# A nanobody against the helical face of a seryl-tRNA synthetase

Target sequence, from a Streptosporangiaceae seryl-tRNA synthetase: MSTDDELRQVEEDLARLRAQNKEVREQIGDIGATDPIEIGAMIAMADEQEQLINELERRRDELRRRLTQS

Starting nanobody (VHH): QWQLVESGGGLVQAGGSLRLSCTASGFTISTVNMGWYRQTAGNEREWVAAIIFIDILAYADSVKGRFTISRDNAKNTVYLQMNSLKPEDTAVYYCAAAVYSRGPTFTIKKYWGQGTPVTVSS

Computed backbone of the complex, before any changes:
């Protein structure tokens, strides 16, 4: 996969994950005290999505730097 | 396959005690959120007790001080110790697990046991 192709894929993944993370966190905020194990799983999922977003942002910045240095 | 198998239900007099067990196969219980639910005829299942975020315990108000959730990681088993039982505790008790999975889209999955009936006579 070329650097240009990988950058495009990372940017697409970021957009998708950011949208998913926003929706999940809104659902957590809207849910009352109805199902603690489901809420617990949603919070853990949202936290992992945020960690992955942060890693992809770092990868995106690295790929952009490679494209400007070559 | 993920499976949950409950046991320990039965008939008990009011004021008595029972311990329910839920043995998991296909996954490690310490890595997921686990809970006990109960259901009476004509009603939806209601949450009773949970272990979330590895070691946070939570209870429904109707059972606080009477029920205790715990787990034995070596046996991959979650317990519900039920003390000071009342006729209104009569229900089918279910064990459940909730987890998220990574895939093309992150999803929440919830797994149920078969249920174990508990009857508390006056």
């Amino acid at each position: 996969m070329s650097t240009d192709d990988e950058l495009r894929q990372v940017e697409e993944d970021l957009a998708r994950l950011r949208a998913q993370n926003k929706e999940v966190r809104e659902q957590i905020g809207d849910i009352g005290a109805t199902d603690p194990i489901e809420i617990g799983a949603m919070i853990a999922m949202a936290d992992e999505q945020e960690q992955l977003i942060n890693e992809l942002e770092r990868r995106r910045d690295e790929l952009r730097r490679r494209l400007t240095q070559s | 396959q993920w499976q949950l198998v409950e046991s320990g239900g039965g008939l008990v007099q009011a004021g008595g005690s029972l311990r329910l067990s839920c043995t998991a196969s296909g996954f490690t219980i310490s890595t997921v959120n686990m809970g006990w639910y109960r259901q009476t005829a004509g009603n939806e299942r209601e949450w009773v007790a949970a272990i979330i975020f590895i070691d946070i315990l939570a209870y429904a108000d109707s059972v606080k001080g009477r029920f205790t959730i715990s787990r034995d990681n070596a046996k991959n088993t979650v317990y519900l110790q039920m003390n000071s039982l009342k006729p209104e505790d009569t229900a089918v008790y279910y064990c459940a697990a909730a987890v998220y999975s990574r895939g093309p889209t992150f999803t929440i999955k919830k797994y149920w046991g078969q249920g174990t009936p508990v009857t508390v006579s006056s």

The site is mostly helical. At one end, target Asp35 and Glu38 flank the nonpolar Pro36 and Ile37, which meet the binder's framework and all three CDR loops. The binder's CDR3 continues along a hydrophobic strip of target Ala41, Met42, Ala44 and Met45 to Glu48, Gln49 and Leu52, and reaches Arg16, Leu17 and Gln20 on another helical stretch. Numbering is sequential along each chain and follows no antibody scheme.

All structures and binding changes here come from computational prediction, with nothing measured. Each mutant is made from, and compared with, the baseline, meaning the best design so far.

## Around target Ile37

The binder is altered by Ala96Tyr/Ala98Met, and its predicted grip on the target loosens. In the baseline's CDR3, Ala98 rests against target Ile37 and Ala96 only grazes it. The mutant has no reliable pose. There may be little room for larger side chains here, though neither mutation can be blamed separately. Both alanines stay.

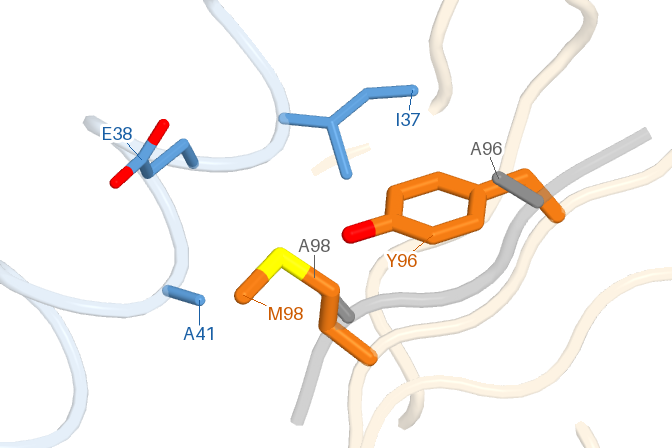
Ala96Tyr/Ala98Met with target Ile37, Glu38 and Ala41, showing old side chains in gray, new ones in orange and target residues in blue. These views use one predicted model apiece and draw its polar contacts as dashes; the description keeps to bonds found in a majority of the models.

The Asn33Thr/Ile108Leu mutant's predicted affinity sinks below the baseline. Binder Asn33, in CDR1, lies against target Ile37 and Gly40, while Ile108, in CDR3, covers target Ala41, Met42 and Met45. Both swaps roughly preserve size, yet the mutant cannot be placed with confidence, suggesting that shape matters at one position or both.

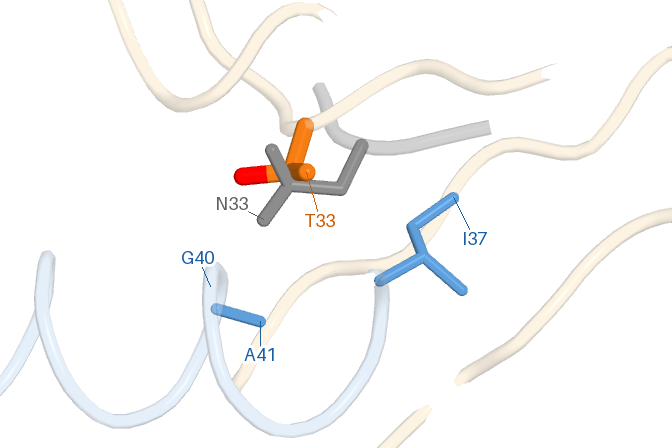
Asn33Thr beside target Ile37, Gly40 and Ala41.

## CDR3 across the helices

With Pro104Leu/Thr105Tyr, predicted binding improves greatly. Binder Pro104 has a backbone hydrogen bond to target Arg16, and Thr105 hardly reaches target Gln20. Leu104 now makes backbone hydrogen bonds to both and leans on Arg16, while the Tyr105 side chain lies against the pair. Elsewhere, binder Phe106 gains a backbone hydrogen bond to target Gln20, and binder Asn33 bonds to the backbone of target Ile37.

Replacing proline frees a backbone NH and may let the loop settle closer, while tyrosine offers a broad surface to long polar side chains. The gain belongs to the two mutations jointly, and both enter the baseline.

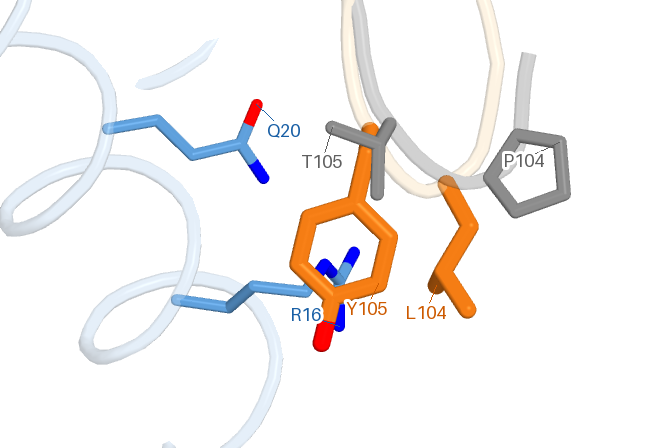
Pro104Leu/Thr105Tyr with target Arg16 and Gln20.

Altering the binder by Ile108Tyr loosens its modelled grip severely. Isoleucine fits against target Ala41, Met42 and Met45, whereas tyrosine yields no dependable pose. A long aromatic side chain with a polar tip is probably too much for this nonpolar patch. Ile108 stays.

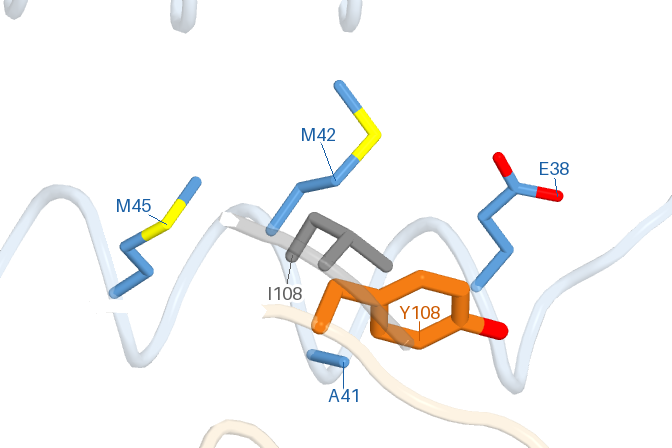
Ile108Tyr among target Glu38, Ala41, Met42 and Met45.

The Arg102Ala mutant's computed affinity falls far below the baseline. Binder Arg102 forms a salt bridge with target Glu48, which alanine has neither the charge nor the reach to replace. No convincing complex emerges, suggesting that this pairing helps anchor CDR3.

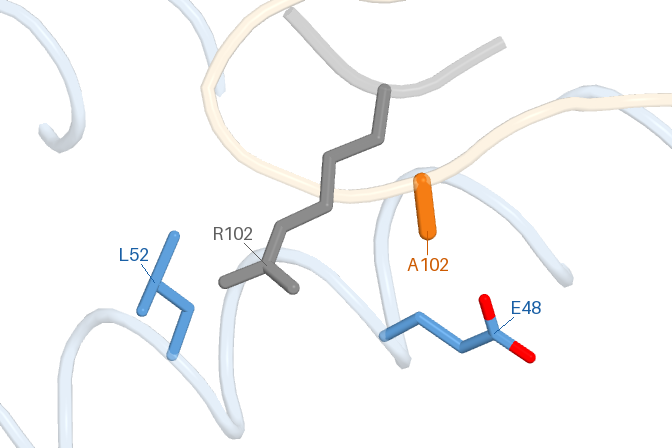
Arg102Ala near target Glu48 and Leu52.

For Ala50Phe/Tyr100Leu, predicted binding worsens sharply. Binder Ala50, in CDR2, just brushes target Pro36 and Ile37. Binder Tyr100 lies over target Ala44, Met45 and Glu48 and hydrogen bonds to the glutamate. The mutant's placement is uncertain. Leucine lacks tyrosine's ring and hydroxyl, and phenylalanine may crowd position 50, so either could be responsible.

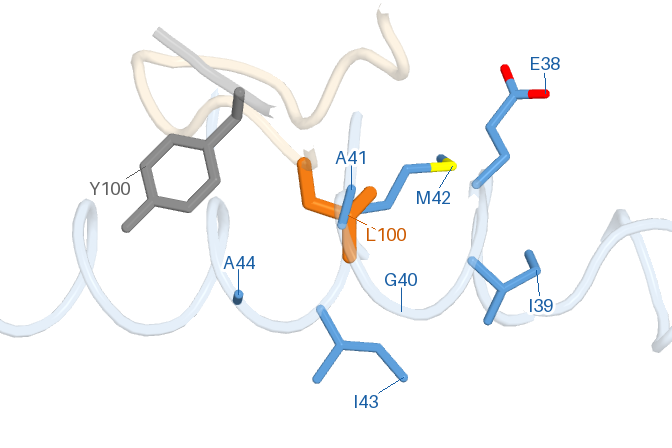
Tyr100Leu, laid onto the earlier design's pose, with target residues Glu38 through Ala44.

## The pocket between target Leu17 and Met45

The binder is altered by Asn33Gln/Phe106Asn, and its expected grip becomes much weaker. Binder Phe106 nestles among target Leu17, Met45, Glu48 and Gln49, with a backbone hydrogen bond to Gln20, but Asn106 holds no lasting contact. Gln33 still meets target Ile37 and Gly40 and adds Ala41, while losing the hydrogen bond to the Ile37 backbone.

Other residues shift too. Binder Tyr100 leaves target Ala44 and Glu48 for Met42, binder Phe53 picks up target Ala44, and binder Ile108 picks up target Glu38. An emptied pocket plausibly contributes, although the mutations are not separated. Neither is kept.

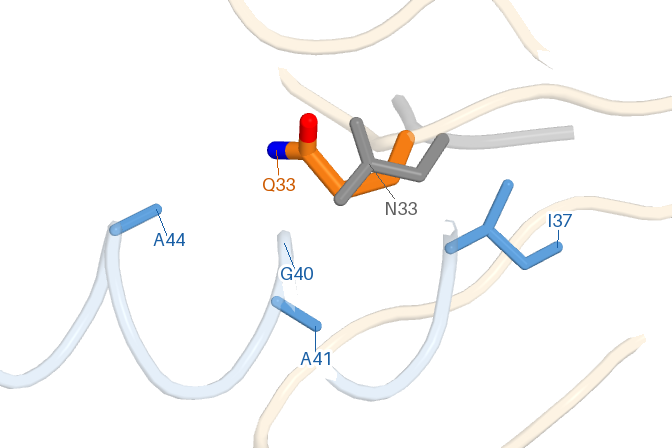
Asn33Gln with target Ile37, Gly40, Ala41 and Ala44.

The Phe106Trp/Lys110Arg mutant's predicted affinity rises above the baseline. Trp106 keeps the phenylalanine's contacts and also reaches target Leu52, which the baseline's ring does not. Arg110, later in CDR3, preserves the lysine's salt bridges to target Asp35 and Glu38, though here without its contact with Ile37. Fuller occupation of the pocket is a reasonable explanation, but arginine may contribute too. Both mutations join the baseline.

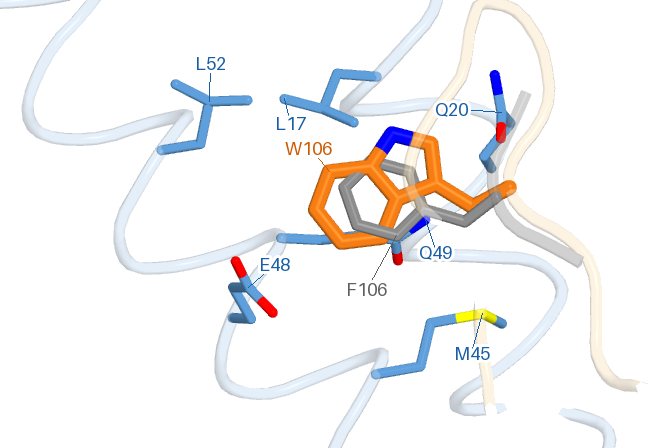
Phe106Trp among target Leu17, Gln20, Met45, Glu48, Gln49 and Leu52.

With Trp106Tyr, computed binding worsens greatly. Tyrosine retains target Leu17, Met45 and Gln49 and the backbone bond to Gln20, but loses Leu52 and trades packing against Glu48 for a hydrogen bond. Binder Arg102 adds packing against that glutamate. These additions apparently cannot replace the broad nonpolar face of tryptophan, which stays.

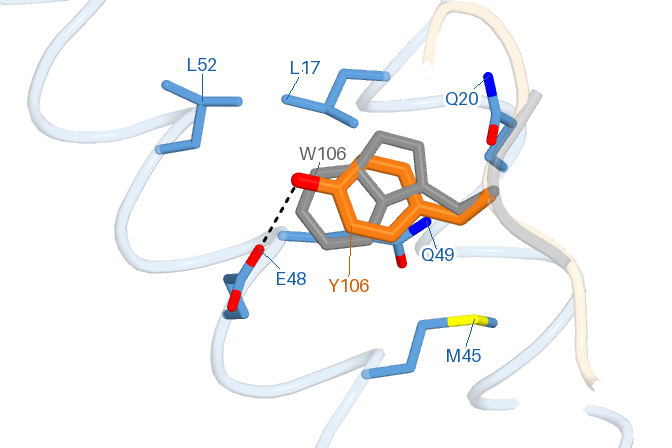
Trp106Tyr with target Leu17, Met45, Glu48, Gln49 and Leu52.

Altering the binder by Ala98Phe/Trp106Leu greatly slackens its predicted hold. The small residue against target Ile37 becomes bulky, while the large ring between target Leu17 and Leu52 gives way to a smaller aliphatic group. No trustworthy pose results. Crowding at one site and underfilling at the other are both possible.

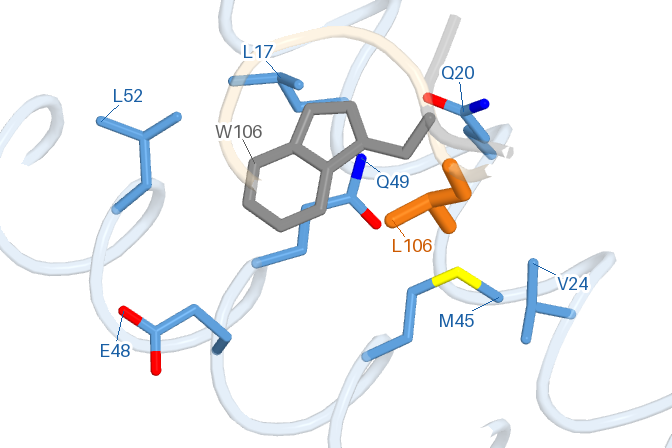
Trp106Leu with target Leu17, Gln20, Val24, Met45, Glu48, Gln49 and Leu52.

## The central strip and its neighbours

The Tyr100Lys mutant's modelled affinity drops far below the baseline. Lysine could in principle pair with target Glu48, but no reliable complex appears. Tyrosine both hydrogen bonds to Glu48 and covers target Ala44 and Met45, so a complementary charge seems a poor substitute for the ring and hydroxyl.

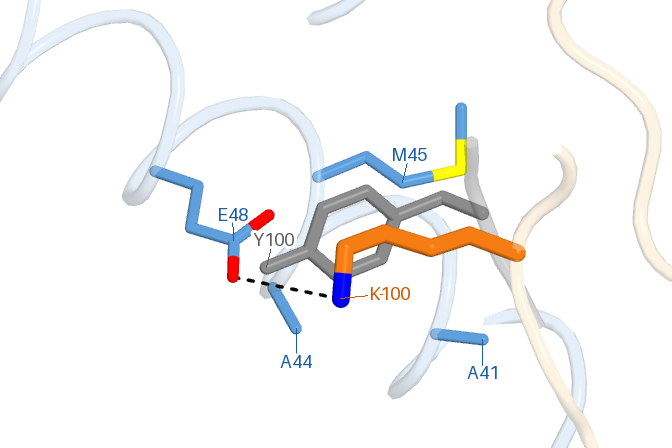
Tyr100Lys beside target Ala41, Ala44, Met45 and Glu48.

For Asn33Met/Ile108Lys, predicted binding is much worse. Methionine replaces a compact polar group next to target Ile37 and Gly40, and lysine brings a charge to the position covering target Ala41, Met42 and Met45. Burying that charge would probably be costly, but with two mutations and an unresolved pose, the cause stays open.

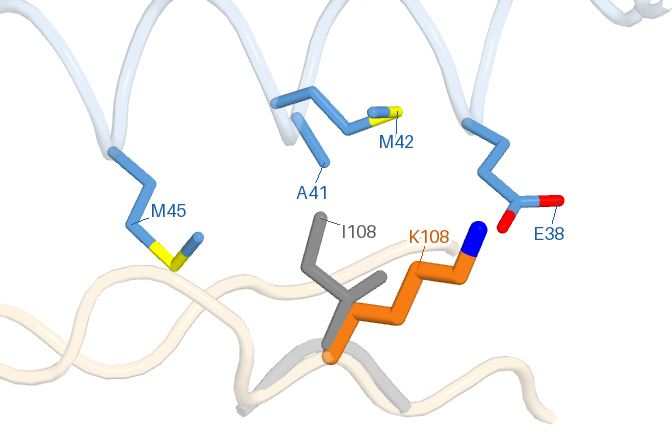
Ile108Lys, superimposed on the earlier design's pose, with target Glu38, Ala41, Met42 and Met45.

The binder is altered by Ala50Ser/Tyr100Lys, and its computed grip loosens drastically. The tyrosine serving target Ala44, Met45 and Glu48 is again removed, and again the placement is uncertain. Tyr100Lys alone already gives a large predicted loss. Serine at the fringe of target Pro36 and Ile37 does not rescue it, and its own effect is unknown.

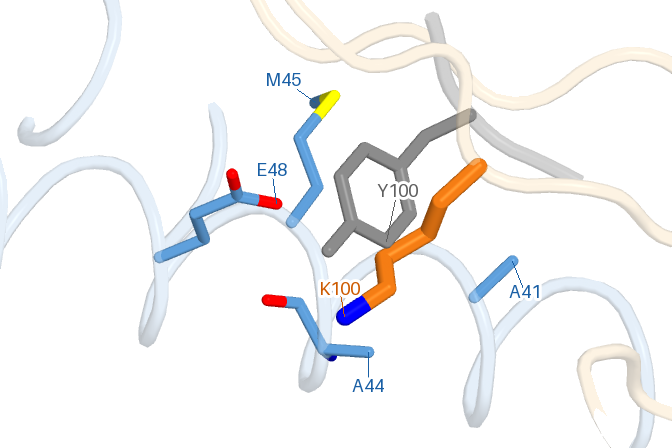
Tyr100Lys, overlaid on the earlier design's pose, with target Ala41, Ala44, Met45 and Glu48.

The Ile52Met/Trp106Asp mutant's expected affinity sinks far below the baseline. Binder Ile52, in CDR2, normally presses on target Ile37, and Trp106 fills the pocket beside target Met45. The mutant has no credible pose. Aspartate would leave that pocket largely empty and put negative charge near target Glu48, though the methionine may also cost something.

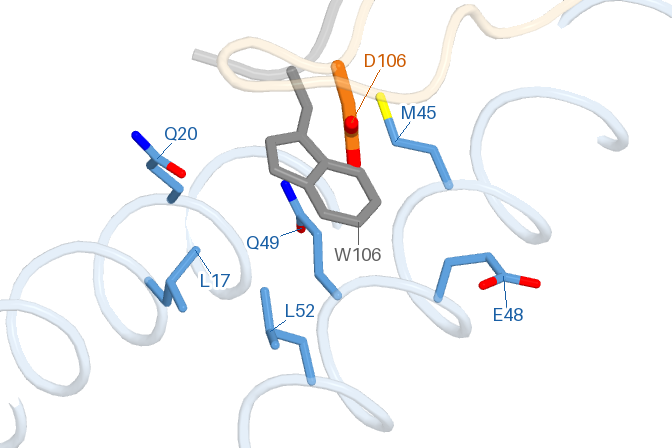
Trp106Asp among target Leu17, Met45, Glu48, Gln49 and Leu52.

With Tyr105Ser/Trp106Asn, modelled binding deteriorates severely. The binder loses adjacent rings, one lying against target Arg16 and Gln20 and the other in the pocket, and cannot be positioned reliably. Small polar side chains probably offer too little surface to span these helices. Both aromatics stay.

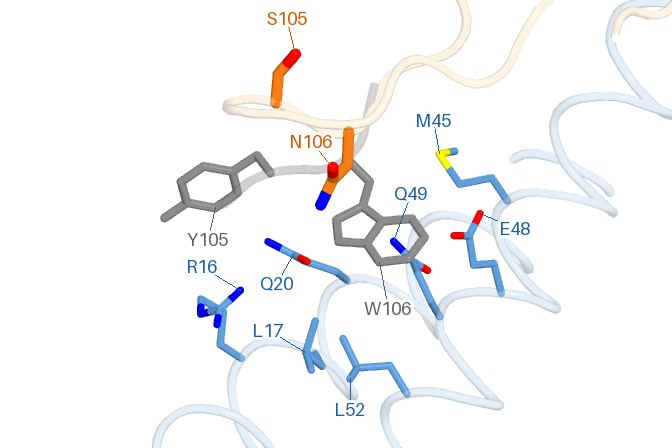
Tyr105Ser/Trp106Asn with target Arg16, Leu17, Gln20, Met45, Glu48, Gln49 and Leu52.

## The rim and its charged pairs

Altering the binder by Val99Thr tightens its predicted grip. Both side chains at this CDR3 position only skim target Ala41, and the contact gained lies elsewhere, as binder Arg102 packs against target Glu48. Threonine resembles valine in shape but carries a hydroxyl, which might influence the loop's conformation. The direct contacts do not explain the gain. Thr99 enters the baseline.

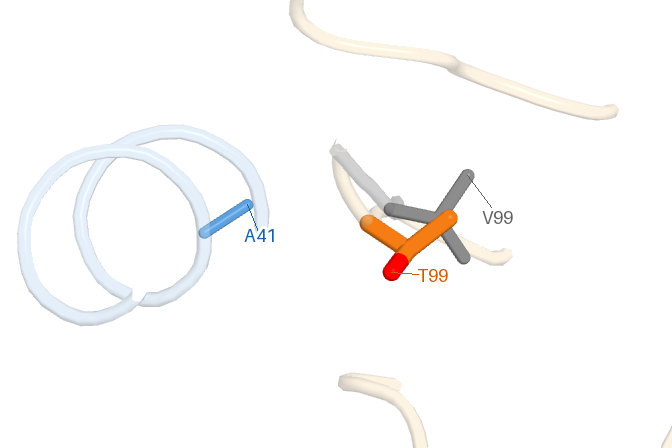
Val99Thr near target Ala41.

The Arg110His mutant's predicted affinity stays about level with the baseline. In the current model, Arg110 forms salt bridges with target Asp35 and Glu38 and touches Ile37, whereas His110 merely rests against Glu38. The contacts would suggest a loss, so these bridges may contribute little, perhaps because water competes for them. Arg110 is retained.

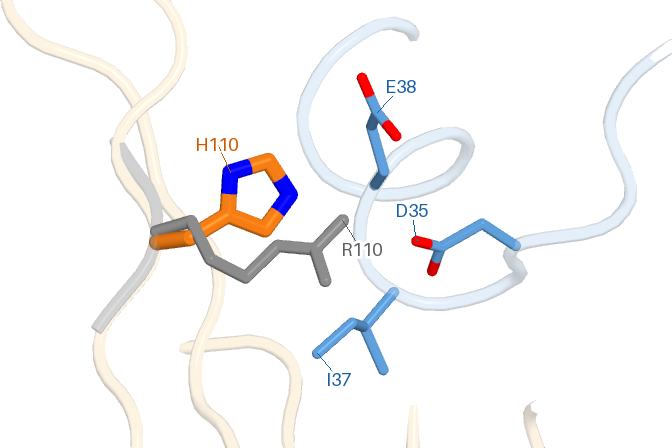
Arg110His with target Asp35, Ile37 and Glu38.

For Phe53Ile/Ala97Gly, computed binding roughly holds. Binder Phe53, in CDR2, lies on target Gly40 and Ile43, while Ile53 finds no persistent partner, and binder Asn33 also loses touch with Gly40. Position 97 in CDR3 scarcely reaches target Ile37 as either alanine or glycine. This edge appears tolerant, but the baseline is unchanged.

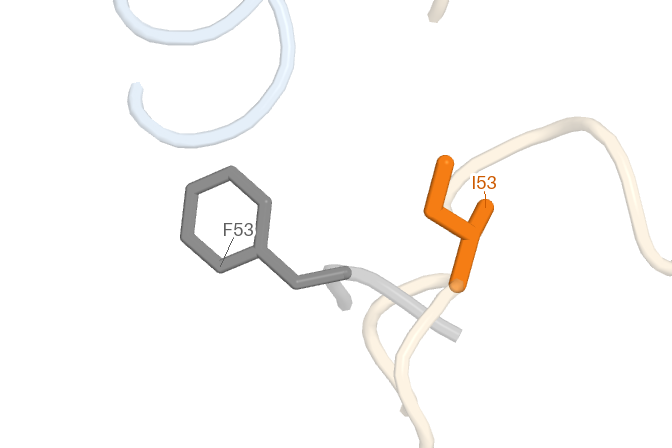
Phe53Ile, with the old binder laid onto the new pose and no target residue close enough to draw.

The binder is altered by Thr99Val/Arg102Asn, and its predicted grip weakens greatly. This undoes the favourable mutation near target Ala41 and removes the arginine that packs against and pairs with target Glu48. No dependable pose remains. Short, neutral asparagine cannot make a salt bridge, which fits the Arg102Ala result, though the reversion probably shares the cost. Neither mutation is kept.

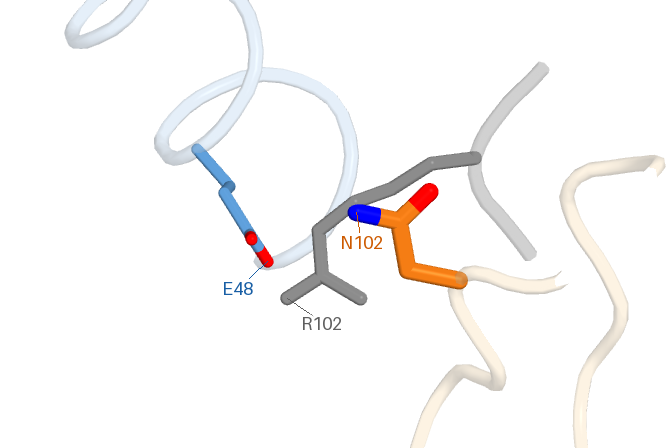
Arg102Asn beside target Glu48.

## The whole interface

The best design carries Val99Thr/Pro104Leu/Thr105Tyr/Phe106Trp/Lys110Arg. It is predicted to bind far better than the starting nanobody, and its interface is modelled with confidence.

Final sequence: QWQLVESGGGLVQAGGSLRLSCTASGFTISTVNMGWYRQTAGNEREWVAAIIFIDILAYADSVKGRFTISRDNAKNTVYLQMNSLKPEDTAVYYCAAATYSRGLYWTIKRYWGQGTPVTVSS

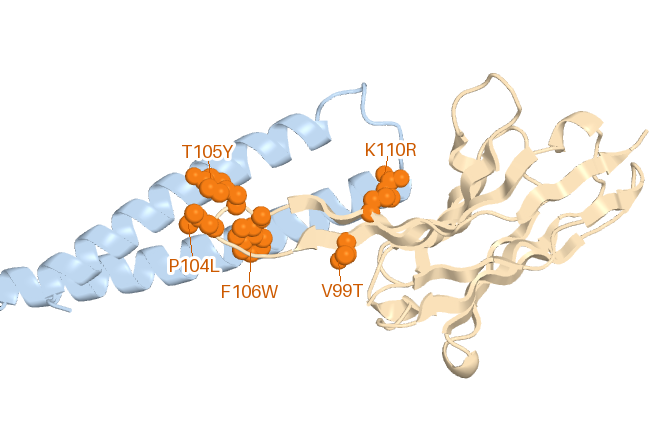
The final complex, with the target in pale blue, the binder in pale orange and side chains that differ from the start as orange spheres.

The predictions favor a binder whose CDR3 carries the interface. They prefer tryptophan at 106 in the pocket lined by target Leu17, Met45 and Leu52, and isoleucine at 108 over target Ala41, Met42 and Met45. Target Glu48 is best served by binder Tyr100, with its ring and hydroxyl, and Arg102, with its long, positive side chain. Binder Leu104 and Tyr105 are favored together against target Arg16 and Gln20, and threonine is preferred to valine at 99 for reasons that remain unclear.

Around target Asp35, Pro36 and Ile37, the favored design keeps binder Asn33, Ile52 and the small Ala50, Ala96 and Ala98, although these are varied only in double mutants. Framework Tyr37 and Trp47 also make contact there but are untested. Binder positions 53, 97 and 110 appear more forgiving.

The predictions argue against adding bulk near target Ile37, shrinking binder position 106 or making it polar, placing lysine along the hydrophobic strip, putting tyrosine at 108, and removing the positive charge at 102.